# Designing a minibinder against FliT

The target is FliT, a flagellar protein from Zobellella denitrificans. The site is mostly helical, with hydrophobic side chains flanked by charged ones.

Target sequence: MSHLARLLELDQELLAIFEQPEQLDEAALNTRLEERGALLQAVIAEANISPEQAQALVDRSRALKQGAEQARARLAERLATMKKGQASARAYNQVKQQE

Starting binder, with 63 residues and three helices: MLTEEEKKKLVKIFFLLGVIAGNSGKKEAMEIYKDVKELGISKEEFKKLFEEFKKEYKELIKN

Predicted starting complex, target first:
Amino acid sequence: MSHLARLLELDQELLAIFEQPEQLDEAALNTRLEERGALLQAVIAEANISPEQAQALVDRSRALKQGAEQARARLAERLATMKKGQASARAYNQVKQQE
Amino acid sequence: MLTEEEKKKLVKIFFLLGVIAGNSGKKEAMEIYKDVKELGISKEEFKKLFEEFKKEYKELIKN
Repeated sequence: MSHLARLLELDQELLAIFEQPEQLDEAALNTRLEERGALLQAVIAEANISPEQAQALVDRSRALKQGAEQARARLAERLATMKKGQASARAYNQVKQQE
Repeated sequence: MLTEEEKKKLVKIFFLLGVIAGNSGKKEAMEIYKDVKELGISKEEFKKLFEEFKKEYKELIKN
């Protein structure tokens, strides 16, 4: 798998994580960003990407920026709710209910 | 009730999301603080953590 193909795969994983920001894990996010940085350095060092590949990177980076901004906003809303003492959303899985 | 370690991890998550969004300057730090002050972290402690994470991240991407 090329560095560009792995970068695409990693970016798709990041976008999926941003859609469920309440499940964000600091270590997992940090590890993925570290890998992404290394992949970008490898792509730059190879210096053989086409203009089309570069444009795809730019477009995906824009999508990542938007996804990260939305995830941050949702987390901020969750923190504000916790402060009011009403952090209990309706989605609470109780193991002791049944089955 | 979040522990101090859990609060630090949340601040780091907000920092990393800001980095991905391309916002790591002074204005972004204040926006992040507005979001995380609900955790009870002082402005001084936040500034220390933010600079620590920023330095750590710059070393990561520099290599």

Every structure and binding effect described here is predicted by computation, not measured. Each round applies substitutions to the best binder so far, called the current lead.

## Round 1: Asn63→Asp

What does an acidic final residue do? Asn63→Asp ranks about level with the starting design. The binder's Asn63 hydrogen-bonds through its backbone to target Gln41, whereas Asp only grazes that residue. The bond appears to contribute little.

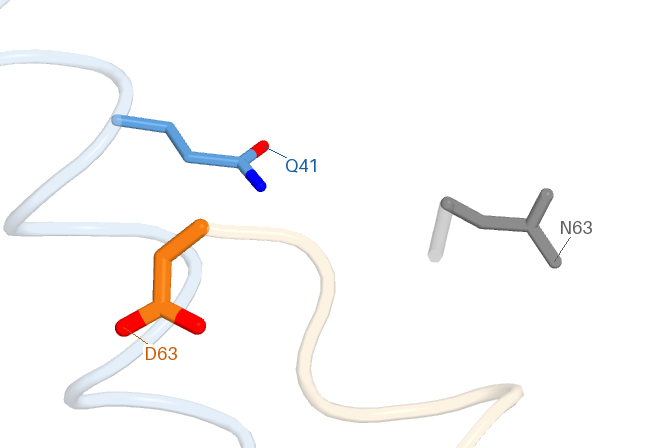
Asn63→Asp near target Gln41, with the old binder overlaid on the new pose, the old side chain gray, the new one orange and target residues blue. These views use one predicted model apiece and draw its polar contacts as dashes; the text follows the consensus of the predictions, so the two can differ.

## Round 2: Asn63→Ser

How does a smaller polar residue fare there? Asn63→Ser is predicted to be harmless. Ser makes no lasting contact with FliT, again suggesting that the bond to target Gln41 is dispensable. The lead keeps Asn63.

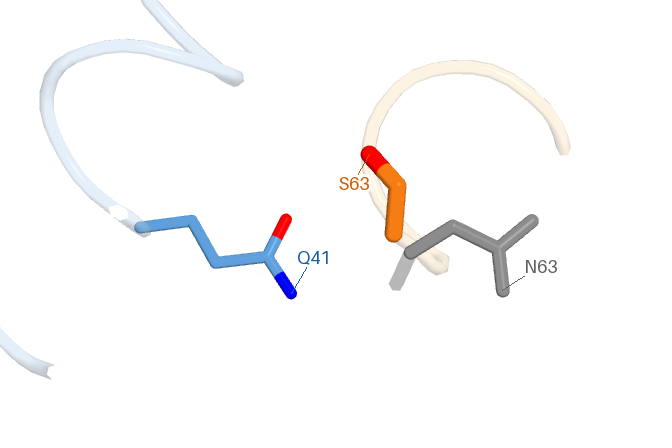
Asn63→Ser near target Gln41.

## Round 3: Phe14→Asn

What happens when a first-helix aromatic becomes polar? Phe14→Asn ranks lower. The binder's Phe14 rests against target Arg72, Leu75, Ala76 and Leu79, while the Asn variant cannot be placed reliably. A small amide is probably a poor cover for this largely hydrophobic surface.

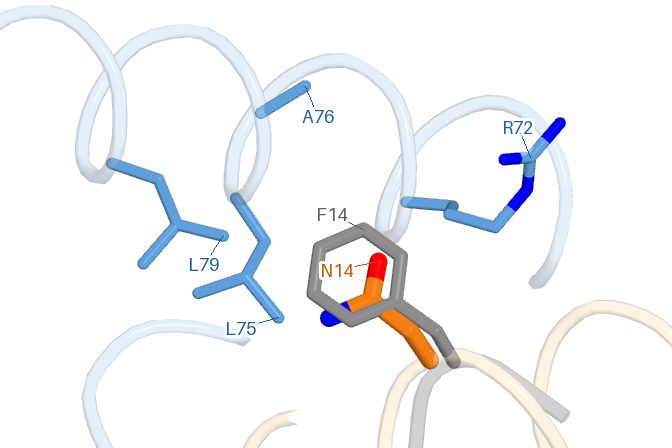
Phe14→Asn with target Arg72, Leu75, Ala76 and Leu79.

## Round 4: Leu17→Tyr

How does a ring compare one turn along? Leu17→Tyr leaves predicted binding about the same. Tyr keeps the leucine's contacts with target Phe18, Ala68, Ala71 and Arg72 and adds Leu29, while binder Lys9 and Leu10 engage target Leu24. There seems to be room for a ring but no clear reward, and Leu17 stays.

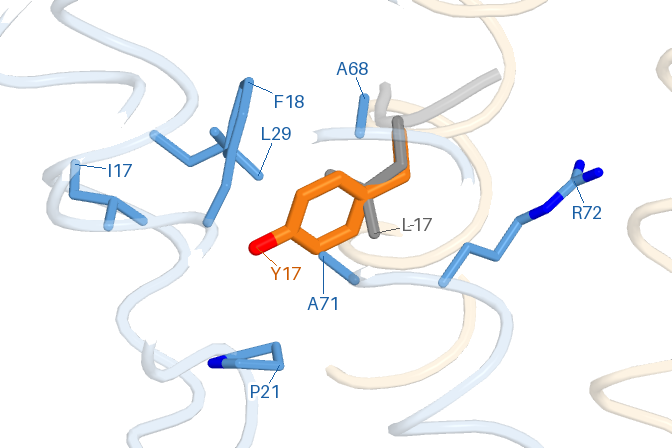
Leu17→Tyr with target Phe18, Leu29, Ala68, Ala71 and Arg72.

## Round 5: Ile20→Asp + Leu39→Ile

What comes of pairing a new charge with a change of branching? Ile20→Asp + Leu39→Ile is strongly disfavored by the calculation. In the lead, binder Ile20 nestles among target Phe18, Leu33, Leu64 and Ala68, and binder Leu39 meets target Leu79. The variant has no dependable binding pose. Burying a carboxylate among hydrophobic residues is the likelier cause, though neither substitution is tested alone.

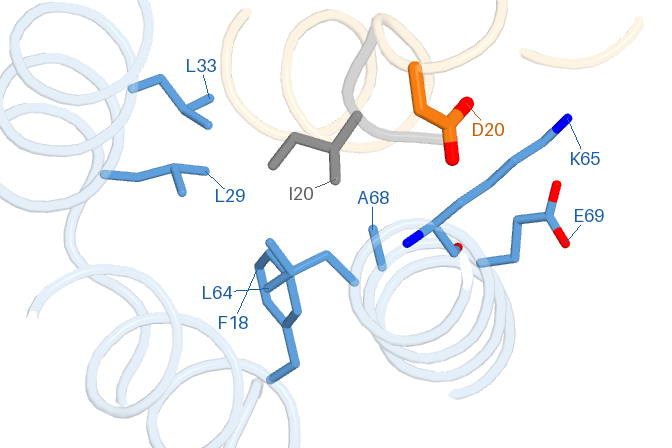
Ile20→Asp with target Phe18, Leu33, Leu64 and Ala68.

## Round 6: Leu16→Met + Glu38→Met

What do two flexible methionines change? Leu16→Met + Glu38→Met makes little difference to the ranking. Binder Met16 retains target Leu29, Asn30 and Leu33 and adds Glu26. Binder Met38 trades a salt bridge with target Lys83 for packing against Leu79, Ala80 and Lys83. Gains and losses may cancel, and the lead is unchanged.

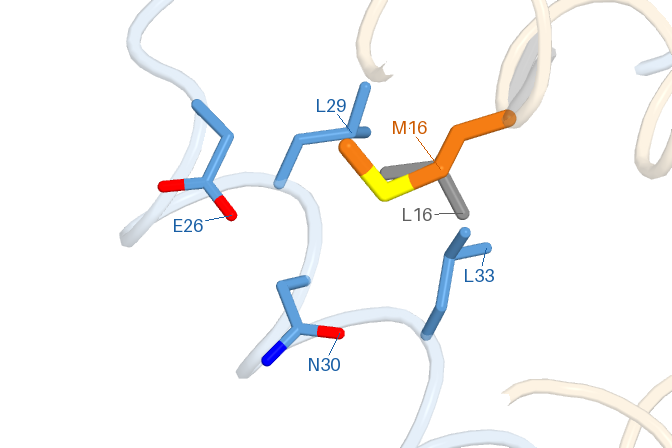
Leu16→Met with target Glu26, Leu29, Asn30 and Leu33.

## Round 7: Leu2→Met + Leu60→Arg

How do substitutions near both ends play out? Leu2→Met + Leu60→Arg is neutral in silico and is not kept. Either residue at binder position 2 just brushes target Met82. Binder Arg60 lies against target Glu34, as Leu did, and adds a hydrogen bond to Asn30, without evident benefit to the pair.

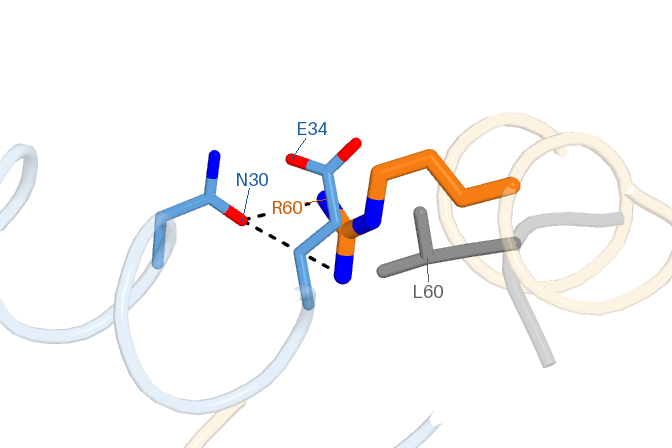
Leu60→Arg with target Asn30 and Glu34.

## Round 8: Ala21→Tyr + Asp35→Leu

What follows from adding a ring and removing an acid? Ala21→Tyr + Asp35→Leu ranks alongside the current lead, which stays. Where binder Ala21 touches only target Glu69, Tyr also reaches Lys65, Ala68 and Arg72, hydrogen-bonding to the last. Binder Leu35 keeps target Ala76 but cannot form the salt bridge to Arg72, and binder Glu38 loses its bridge to target Lys83. The new packing may merely offset the lost charge pairs.

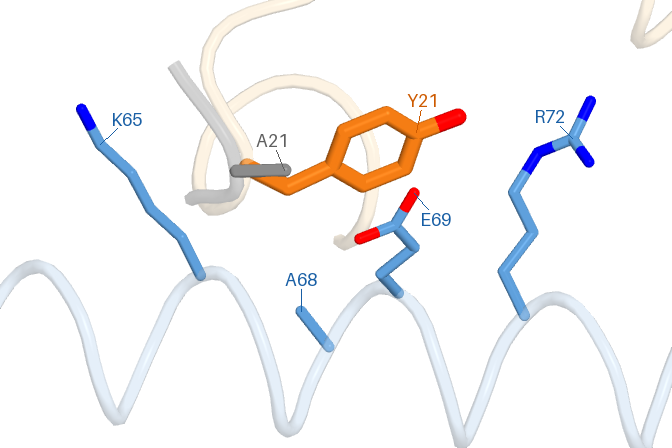
Ala21→Tyr with target Lys65, Ala68, Glu69 and Arg72.

## Round 9: Asp35→Glu + Glu38→Val

What is the effect of rearranging the second helix's acids? Asp35→Glu + Glu38→Val outperforms the current lead in silico and replaces it. Binder Glu35 preserves both the salt bridge to target Arg72 and the contact with Ala76. Binder Val38 gives up the bridge to target Lys83 but packs against that residue and Leu79, and binder Leu10 picks up target Tyr92.

A longer acid may reach the arginine more comfortably, and valine may suit the neighboring leucine. However, Met38 also reaches target Leu79 in round 6 without an overall gain, so the credit belongs to the pair.

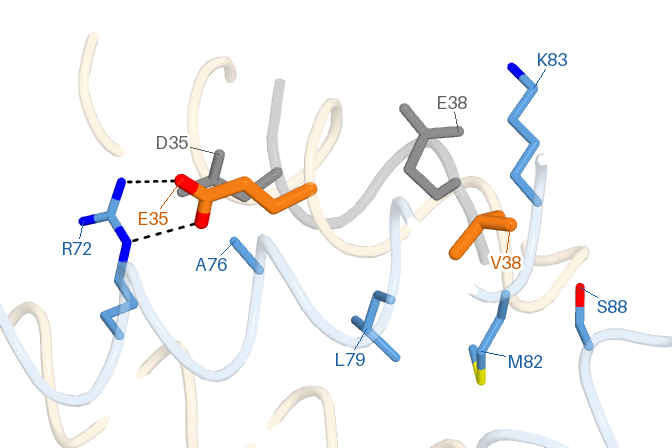
Asp35→Glu + Glu38→Val with target Arg72, Ala76, Leu79 and Lys83.

## Round 10: Leu2→Ile

Does branching matter near the N-terminus? Leu2→Ile has no clear effect on predicted binding. In the current lead, binder Leu2 touches target Ala89 and Tyr92. Ile meets Met82 instead, and binder Leu10 loses target Tyr92. These shifting contacts look peripheral, and Leu2 remains.

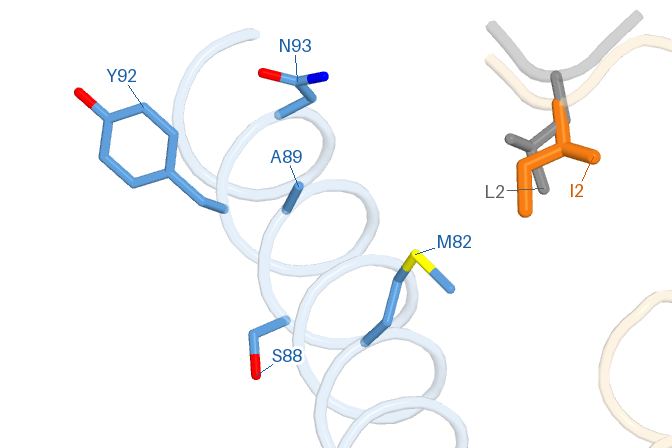
Leu2→Ile with target Met82, Ala89 and Tyr92.

## Round 11: Leu17→Ala

What if position 17 carries only a methyl group? With Leu17→Ala, predicted binding is much weaker. Binder Leu17 sits among target Phe18, Leu24, Ala68, Ala71 and Arg72, and with Ala no trustworthy pose emerges. Since Tyr is tolerated here, the position probably needs enough bulk to fill the space.

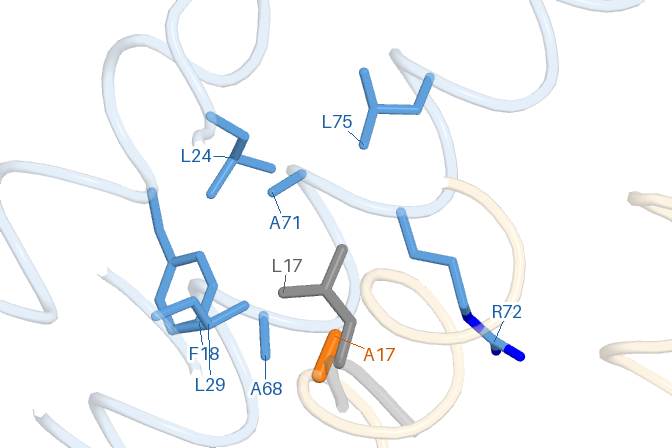
Leu17→Ala with target Phe18, Leu24, Ala68, Ala71 and Arg72.

## Round 12: Phe14→Val

How does a compact hydrophobic residue do at position 14? Phe14→Val underperforms in silico. Val holds on to target Arg72 and Leu75 but falls short of Ala76 and Leu79. Together with the Asn result, this suggests that the patch needs a broad side chain as well as a nonpolar one.

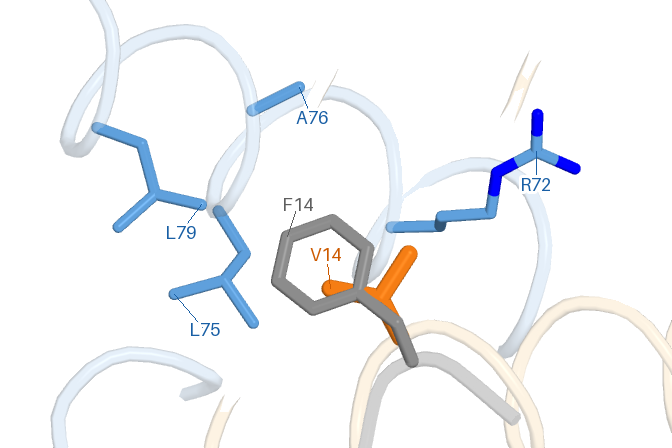
Phe14→Val with target Arg72, Leu75, Ala76 and Leu79.

## Round 13: Leu2→Ile + Leu10→Trp

What does an indole do alongside Ile2? Leu2→Ile + Leu10→Trp is predicted to be harmless but no improvement, so the lead stands. Binder Ile2 leaves target Ala89 and Tyr92 and skims Met82. Binder Trp10 exchanges target Tyr92 for Leu75 and Leu79, while binder Lys9 loses target Glu26. Binder Phe14 already contacts both leucines, which may limit what Trp adds.

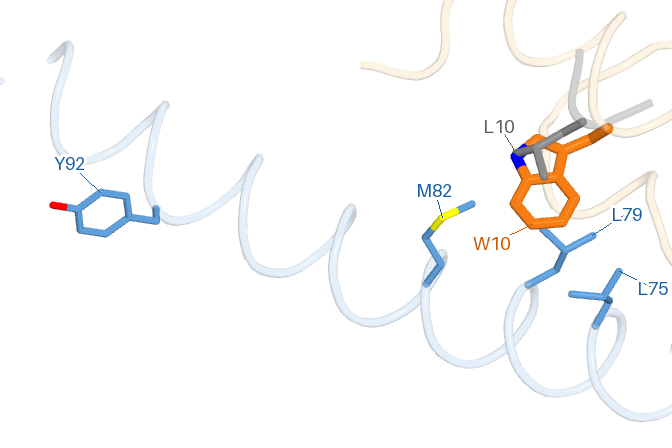
Leu10→Trp with target Leu75, Leu79 and Tyr92.

## Round 14: Leu16→Val + Leu60→Phe

What results from shrinking one leucine and enlarging another? Leu16→Val + Leu60→Phe ranks far lower. Binder Val16 keeps target Leu29 and Leu33 but loses Asn30, while binder Phe60 still lies against target Glu34. Valine is shorter and less suited to helices than Leu or Met, which may contribute. These modest contact changes do not explain so large a drop, and either substitution could be responsible.

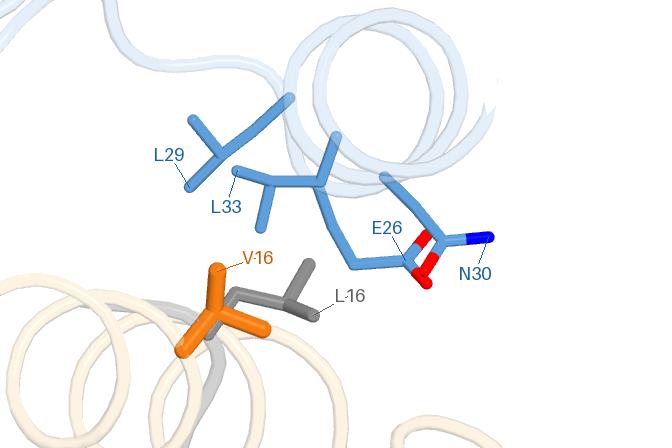
Leu16→Val with target Glu26, Leu29, Asn30 and Leu33.

## Round 15: Ser24→Ile

How does a hydrophobic residue fare in a binder loop? Ser24→Ile is predicted to be helpful, and the variant becomes the current lead. Neither side chain makes sustained contact with FliT, and binder Leu10 loses target Tyr92, so the contacts do not account for the gain. Ile might steady the binder's own fold.

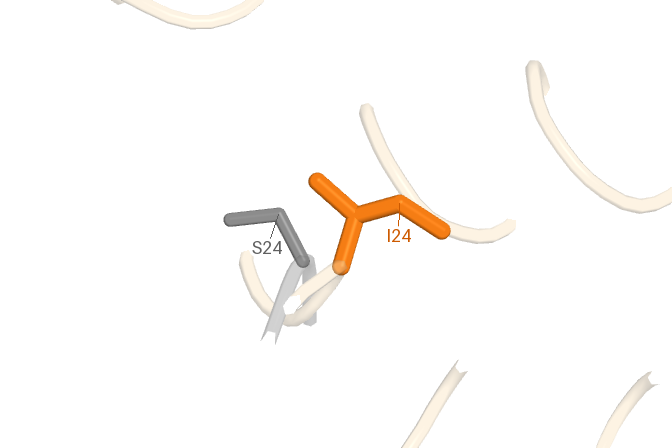
Ser24→Ile, with no target residue close enough to be drawn.

## Round 16: Ile20→Tyr

What does an aromatic residue do at position 20? Ile20→Tyr ranks higher and is carried forward. Tyr retains target Phe18 and Leu33, trades Leu64 and Ala68 for Leu14 and Leu29, and hydrogen-bonds to the backbone of Leu29 and Leu33. Binder Ile13 gains target Leu29, and binder Val19 and Tyr57 meet target Leu33 as binder Leu16 releases it. The ring probably fills the hydrophobic hollow while its uncharged hydroxyl finds polar partners.

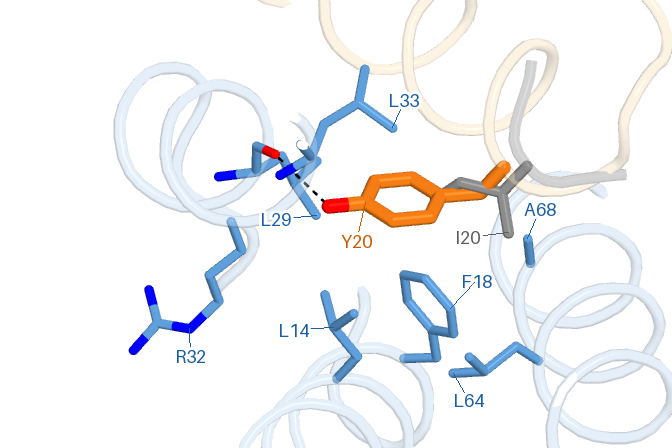
Ile20→Tyr with target Leu14, Phe18, Leu29, Leu33, Leu64 and Ala68.

## The final design

The best design carries Ile20→Tyr + Ser24→Ile + Asp35→Glu + Glu38→Val. It ranks far above the start, and its interface is predicted with confidence.

Final sequence: MLTEEEKKKLVKIFFLLGVYAGNIGKKEAMEIYKEVKVLGISKEEFKKLFEEFKKEYKELIKN

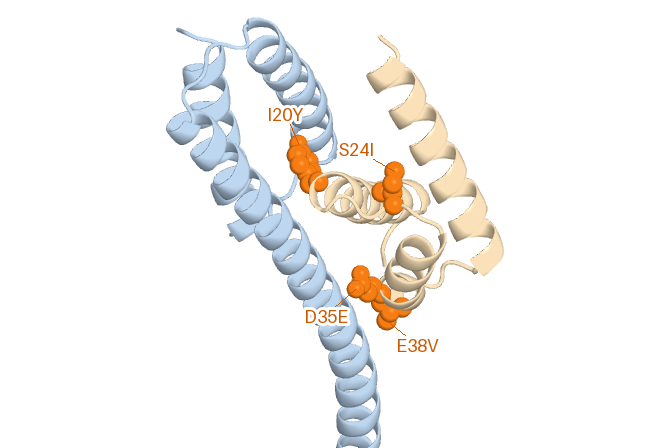
The final complex, with the target pale blue, the binder pale orange and the side chains that differ from the start as orange spheres.

## What FliT wants from a binder

The predictions favor large side chains along the binder's first helix. Position 14 does best with Phe, spanning target Arg72 to Leu79. Position 17 takes Leu or Tyr beside target Phe18, and position 20 prefers Tyr, which combines packing with hydrogen bonds to the target's backbone. Leu or Met appears suitable at position 16.

Around this core, the favored design pairs binder Lys12 with target Glu26 and binder Glu35 with target Arg72, and sets binder Val38 against target Leu79 and Lys83. Ile is favored at binder position 24 despite making no steady contact, while the substitutions tried at positions 2 and 63 change little.

The calculations argue against shrinking binder residues 14 or 17, and against the pairs Ile20→Asp + Leu39→Ile and Leu16→Val + Leu60→Phe. Extra contacts alone often leave the ranking unchanged.